User: The target is TsaE, a tRNA threonylcarbamoyladenosine biosynthesis protein from a Parvularculaceae bacterium.

Target sequence: MTDLEIRLRDETETAALGAALAPRLRRGDVVCLSGPLGVGKTTFARGVVATLAGERAPSPTFAMAEAYATPLGPLWHFDLYRLAAAREAIELGIEDALSDICLIEWPERIAAMLPEGALLVRLDADGAGRIARFAGGGDWRARLKGFRESLKEAR

Starting nanobody: QVQLQESGGGSVQPGGSLTLSCAASGYIGGVIISGWFRQAPGKENEGVAAIAAYFGFKTYADSVKGRFTISRDNAKDTVYLRMNSLKPEDTAIYYCASLYYDSGSSRLIYYWGQGTQVTVSS

How does this design sit on the target?

Expert: The model cannot place it with confidence. All structures and binding effects here are computed predictions, not laboratory measurements. Numbering runs sequentially along each chain, without an antibody scheme.

User: One candidate has Phe57Tyr in CDR2 and Tyr101Ser in CDR3, where no contacts are established. Is it predicted to outperform the start?

Expert: No, it underperforms. It also lacks a reliable pose, so contacts cannot explain why.

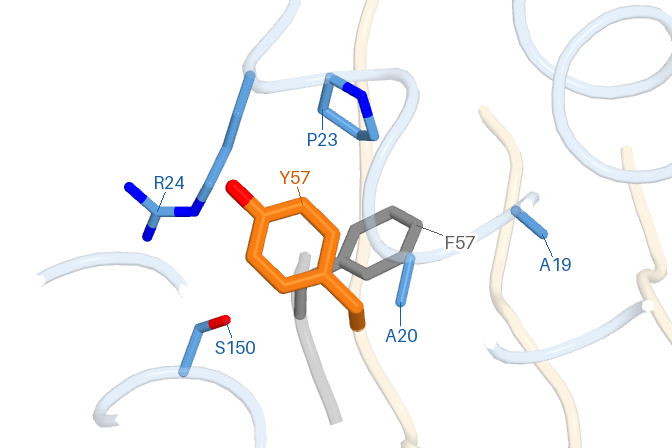
Phe57Tyr near target Ala20, Pro23 and Ser150, with the old side chain gray, the new one orange and target residues blue. In every panel, a dashed line is a polar contact in that particular model; the text goes by what most predictions agree on, which may be fewer bonds.

User: Would Leu108Phe, in the still unplaced CDR3, tighten or loosen the predicted grip?

Expert: Tighten it, making this the best design so far. A pose emerges with Phe108 against target Ala15, Arg46, Gly47 and Ala50. Those small alanines and glycine probably leave room for a broad ring between the helices.

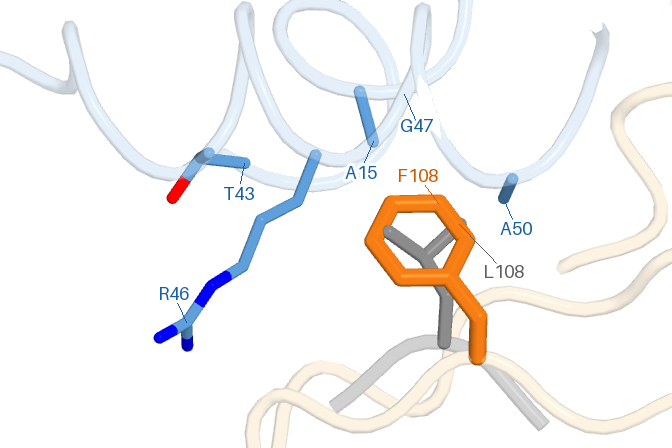
Leu108Phe with target Ala15, Arg46, Gly47 and Ala50.

User: CDR3's Ser106 hydrogen-bonds to target Glu11, while Arg107 has no steady partner. How does Ser106Lys with Arg107Pro fare in prediction?

Expert: Far worse, with no dependable pose. Lysine might seem to suit glutamate, but its length or proline's rigidity may disturb the loop.

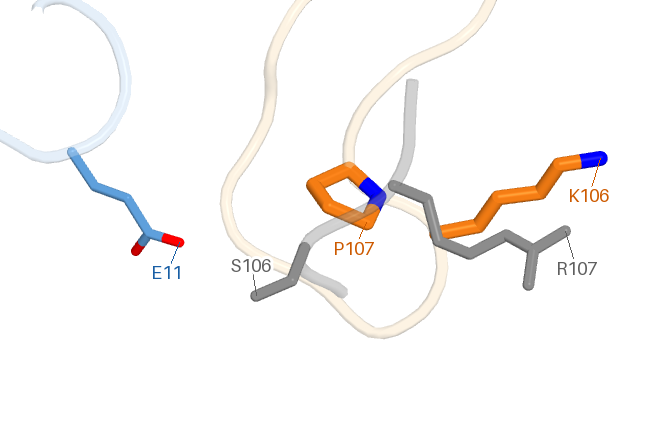
Ser106Lys and Arg107Pro overlaid on the earlier pose, near target Glu11.

User: CDR2's Tyr54 rests on target Thr12, Glu13 and Ala16, and CDR3's Ser103 grazes Glu11 and Thr12. Would Tyr54Pro with Ser103Glu be a predicted step backward?

Expert: More like standing still, so neither is kept. Pro54 touches only Glu13. Glu103 meets Glu11 and hydrogen-bonds to Thr12's side chain and backbone, but lies near the negative charges of target Asp10 and Glu11. Gains and losses may cancel.

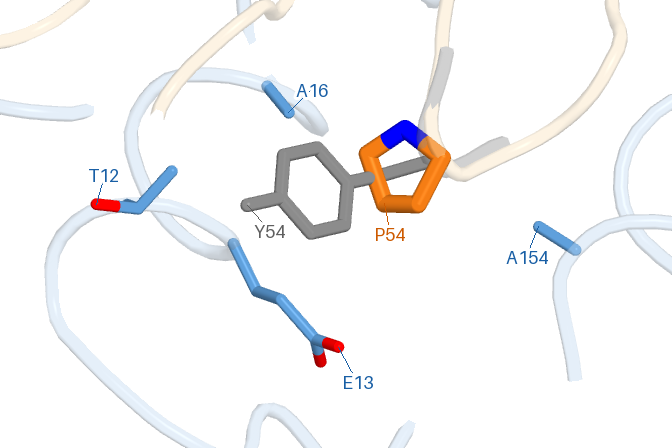
Tyr54Pro with target Thr12, Glu13 and Ala16.

User: Tyr101 hydrogen-bonds to target Glu11 and lies against it, Thr12, Ala15 and Thr43. Would the model prefer Tyr101Leu?

Expert: No, it strongly prefers the best design so far, and the pose becomes uncertain. Leucine lacks both the ring and the hydroxyl, which probably anchor CDR3 here.

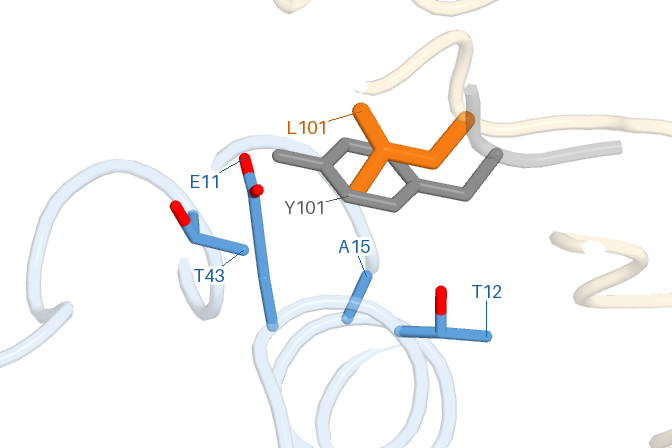
Tyr101Leu with target Glu11, Thr12, Ala15 and Thr43.

User: CDR1's Ile32 covers target Ala15 and Ala16, while Ser103 only brushes Glu11 and Thr12. Does Ile32Gly with Ser103Gly retain less predicted affinity?

Expert: Yes, much less, and no clear pose remains. Losing hydrophobic cover over the alanines could be responsible, as could extra loop flexibility.

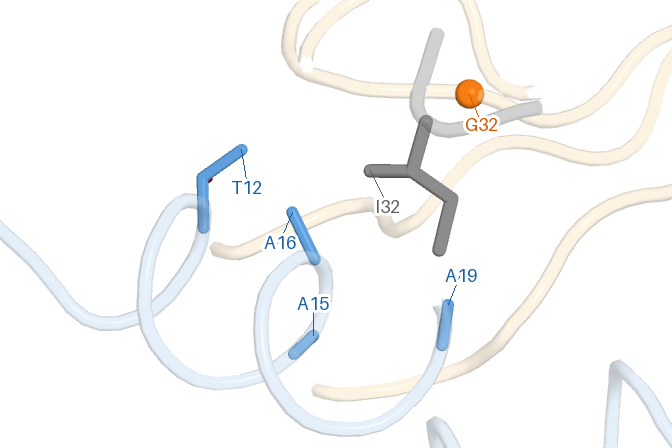
Ile32Gly with target Ala15, Ala16 and Ala19.

User: CDR2's Ala52 has no stable contact. CDR3's Tyr110 touches target Ala50, Gly54 and Glu55, hydrogen-bonding to the backbones of the first two. Is Ala52His with Tyr110Trp predicted to outperform the best design so far?

Expert: It is, and both carry forward. His52 lightly reaches target Ala19, Ala20 and Pro23. Trp110 keeps the bond to Ala50 and lies on Gly54 and Glu55. Either larger side chain may improve the fit.

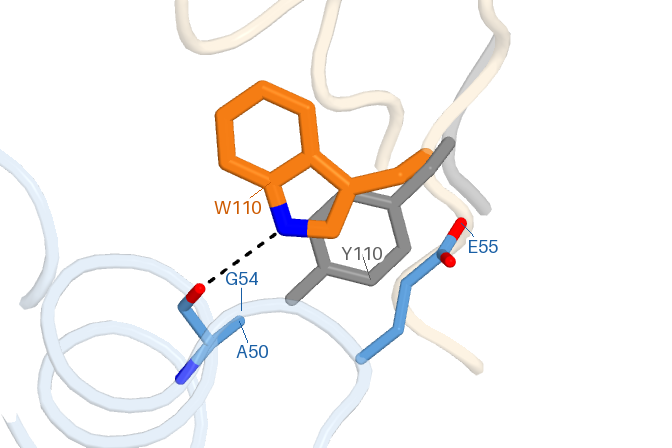
Tyr110Trp with target Ala50, Gly54 and Glu55.

User: In CDR2, Phe55 contacts target Ala16, Leu17, Ala20, Leu151 and Arg155, and Gly56 skims Ala154. Phe108 sits between the helices. Would Phe55Tyr, Gly56Ala and Phe108Met tighten or loosen the modelled grip?

Expert: Loosen it. Tyr55 loses Arg155, Ala56 still only skims Ala154, and Met108 loses target Gly47. Binder Ser106 trades its bond with Glu11 for one from its backbone to target Arg46. Poorer packing is plausible, but no single replacement can be blamed.

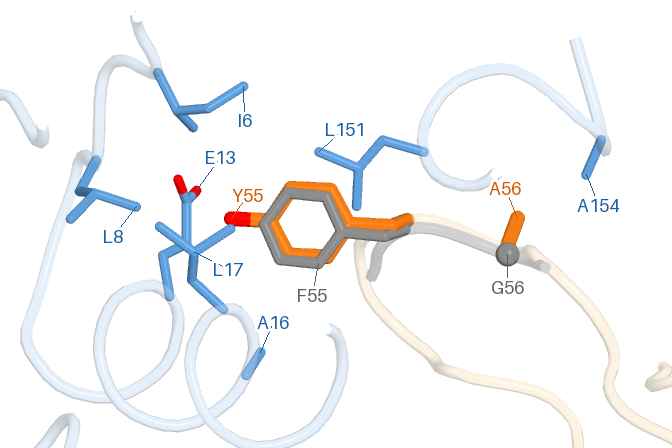
Phe55Tyr and Gly56Ala with target Ala16, Leu17, Leu151 and Ala154.

User: CDR1's Gly30 grazes target Thr12, and Phe108 covers Ala15, Arg46, Gly47 and Ala50. How does the model rate Gly30Thr with Phe108Pro?

Expert: Far worse, and it cannot settle on a pose. Proline probably cannot fill the ring's space, though threonine may also strain CDR1.

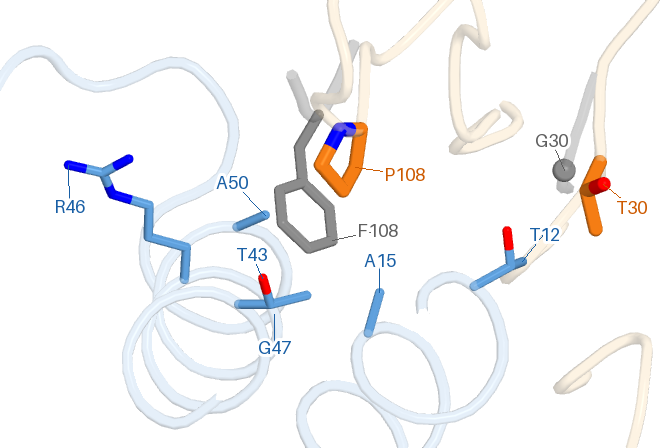
Phe108Pro and Gly30Thr overlaid on the earlier pose, near target Thr12, Ala15, Arg46 and Ala50.

User: Would Phe55Leu alone, on the target patch around Leu17 and Leu151, be a predicted step backward?

Expert: Yes, modelled binding worsens. Leu55 keeps target Leu151 and Arg155 but loses Ala16, Leu17 and Ala20, and binder Ser106 lets go of Glu11. Leucine seems too small to bridge the two helices.

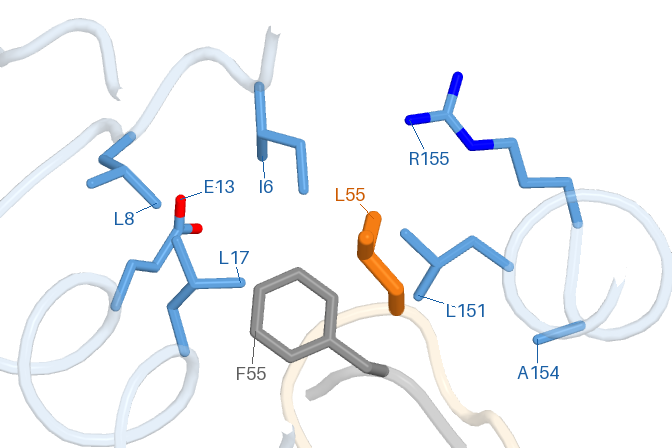
Phe55Leu with target Leu17, Leu151 and Arg155.

User: Ile32 touches target Ala16, Gly56 skims Ala154, and CDR3's Leu99 rests on Ala50. Would the model prefer Ile32Thr, Gly56Glu and Leu99Asp together?

Expert: No, the best design so far is far ahead, and this candidate has no reliable pose. Polar or charged groups probably suit these alanines poorly, though the individual effects are unknown.

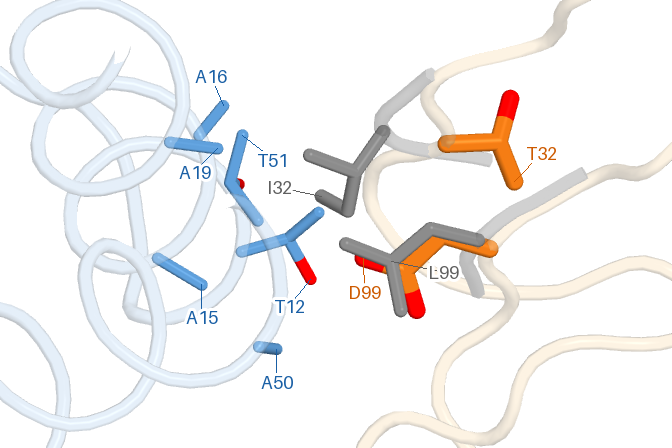
Ile32Thr and Leu99Asp overlaid on the earlier pose, near target Ala16 and Ala50.

User: Phe57 lies on target Ala20, Pro23 and Ser150, while Ser103 brushes Glu11 and Thr12. Does Phe57Leu with Ser103Glu retain less predicted affinity?

Expert: No, it holds more, and both are kept. Leu57 touches only Ala20, and binder Phe55 loses target Arg155. Glu103 again bonds to Thr12's side chain and backbone. Those bonds may outweigh the nearby negative charges, but neither replacement is tested alone.

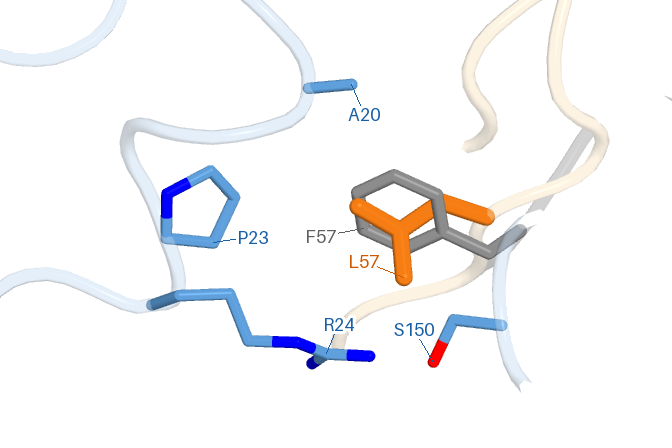
Phe57Leu with target Ala20, Pro23 and Ser150.

User: Tyr101 and Ser106 both hydrogen-bond to target Glu11. Is Tyr101Trp with Ser106Thr predicted to outperform the best design so far?

Expert: No, it underperforms badly. Trp101 keeps tyrosine's packing partners, but both bonds to Glu11 vanish. Binder Glu103 also loses its packing and its bond to target Thr12's backbone. This polar network apparently needs more than an aromatic ring.

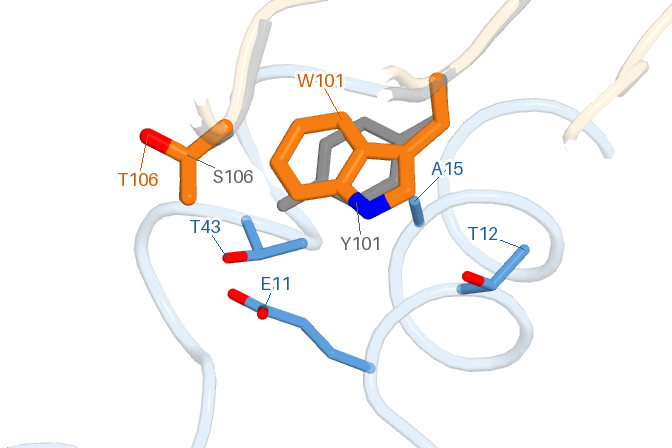
Tyr101Trp and Ser106Thr with target Glu11, Thr12, Ala15 and Thr43.

User: Tyr54 covers target Thr12, Glu13 and Ala16, Gly56 now has no steady partner, and Phe108 still lies by Arg46. Would Tyr54Phe, Gly56Lys and Phe108Arg tighten or loosen the predicted grip?

Expert: Loosen it greatly, leaving no trustworthy pose. Arg108 would put positive charge beside target Arg46 on a mostly nonpolar patch, although the other replacements may contribute.

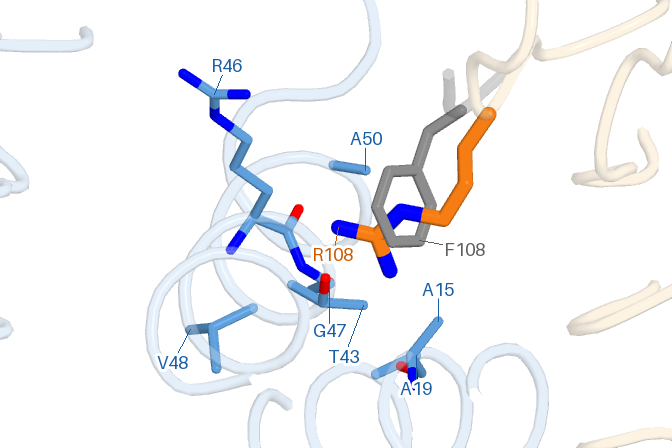
Phe108Arg overlaid on the earlier pose, near target Ala15, Arg46, Gly47 and Ala50.

User: From those same contacts, how does Gly56Ala with Phe108Arg fare in prediction?

Expert: Far worse, again without a clear pose. An earlier candidate with Ala56 stayed docked, so arginine is the likelier cause.

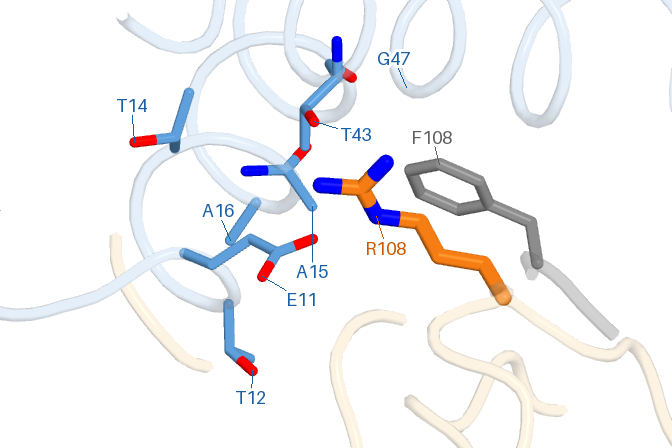
Phe108Arg overlaid on the earlier pose, near target Ala15, Thr43 and Gly47.

User: Neither CDR2's Lys58 nor CDR3's Tyr100 steadily touches the target. Would Lys58Leu with Tyr100Thr be a predicted step backward?

Expert: No, a step forward, and both stay. Neither new residue makes steady contact, and binder Ser106 even loses its bond to target Glu11. The contacts do not explain the gain.

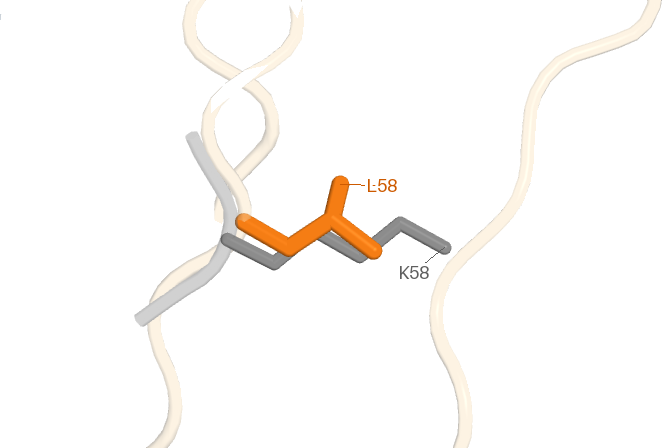
Lys58Leu, with no target residue close enough to draw.

User: CDR2's Ala53 and CDR3's Gly104 and Ser105 also lack steady contacts. Would the model prefer Ala53Pro, Gly104Ala and Ser105Thr together?

Expert: Yes, predicted binding improves, and all carry forward. They gain no lasting contact, and binder His52 leaves target Pro23. Stiffer loops might help, but that is conjecture.

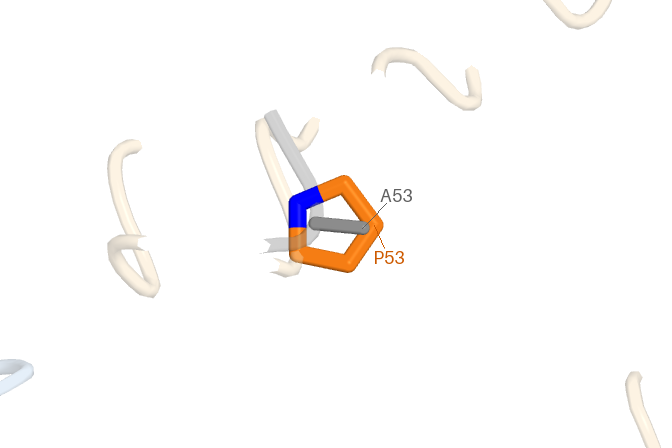
Ala53Pro, with no target residue close enough to draw.

User: Leu57 now touches target Ser150, and Glu103 bonds to Thr12 beside Asp10 and Glu11. Does Leu57Ser with Glu103Asp retain less predicted affinity?

Expert: No, about the same, so neither is adopted. Ser57 still meets Ser150, while Asp103 touches only Glu11. Losing the Thr12 bonds may be offset by less charge repulsion.

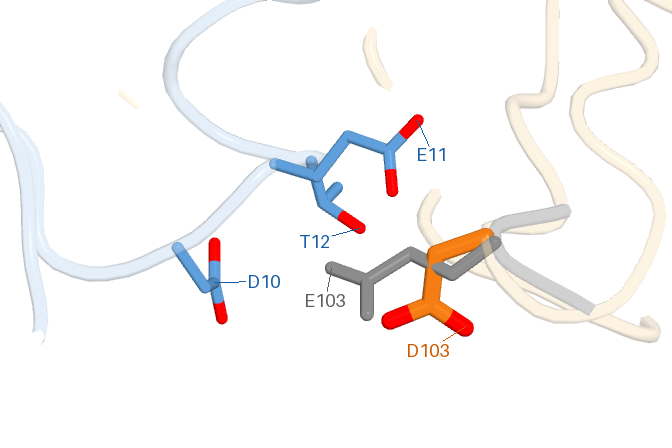
Glu103Asp with target Asp10, Glu11 and Thr12.

User: Which design is best overall, and what does this target want?

Expert: The best combines Ala52His, Ala53Pro, Phe57Leu, Lys58Leu, Tyr100Thr, Ser103Glu, Gly104Ala, Ser105Thr, Leu108Phe and Tyr110Trp. It has a confident pose and is predicted to bind far better than the start.

Its sequence: QVQLQESGGGSVQPGGSLTLSCAASGYIGGVIISGWFRQAPGKENEGVAAIHPYFGLLTYADSVKGRFTISRDNAKDTVYLRMNSLKPEDTAIYYCASLTYDEATSRFIWYWGQGTQVTVSS

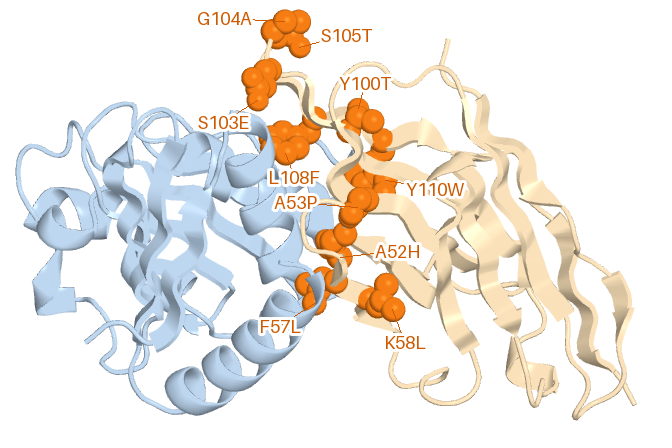
The final complex, with target pale blue, binder pale orange and side chains that differ from the start as orange spheres.

The predictions favor aromatic side chains on the target's alanine-rich helices. The clearest cases, each tested alone against leucine, are binder Phe108 over target Ala15, Arg46, Gly47 and Ala50, Phe55 against Leu8, Ala16, Leu17 and Leu151, and Tyr101, which also hydrogen-bonds to Glu11.

Around these, binder Ile32, Ile33, His52, Tyr54 and Leu99 cover further target alanines. Trp110 bonds to target Ala50's backbone, framework Trp112 to Glu55, and Glu103 to Thr12. Binder positions 57 and 103 appear to tolerate some variation, and Ser106's bond seems dispensable.

The predictions argue against shrinking the aromatic anchors, giving up Tyr101's hydrogen bond, or placing proline or positive charge at 108. With less certainty, since those replacements come in groups, they also favor keeping binder positions 32 and 99 hydrophobic.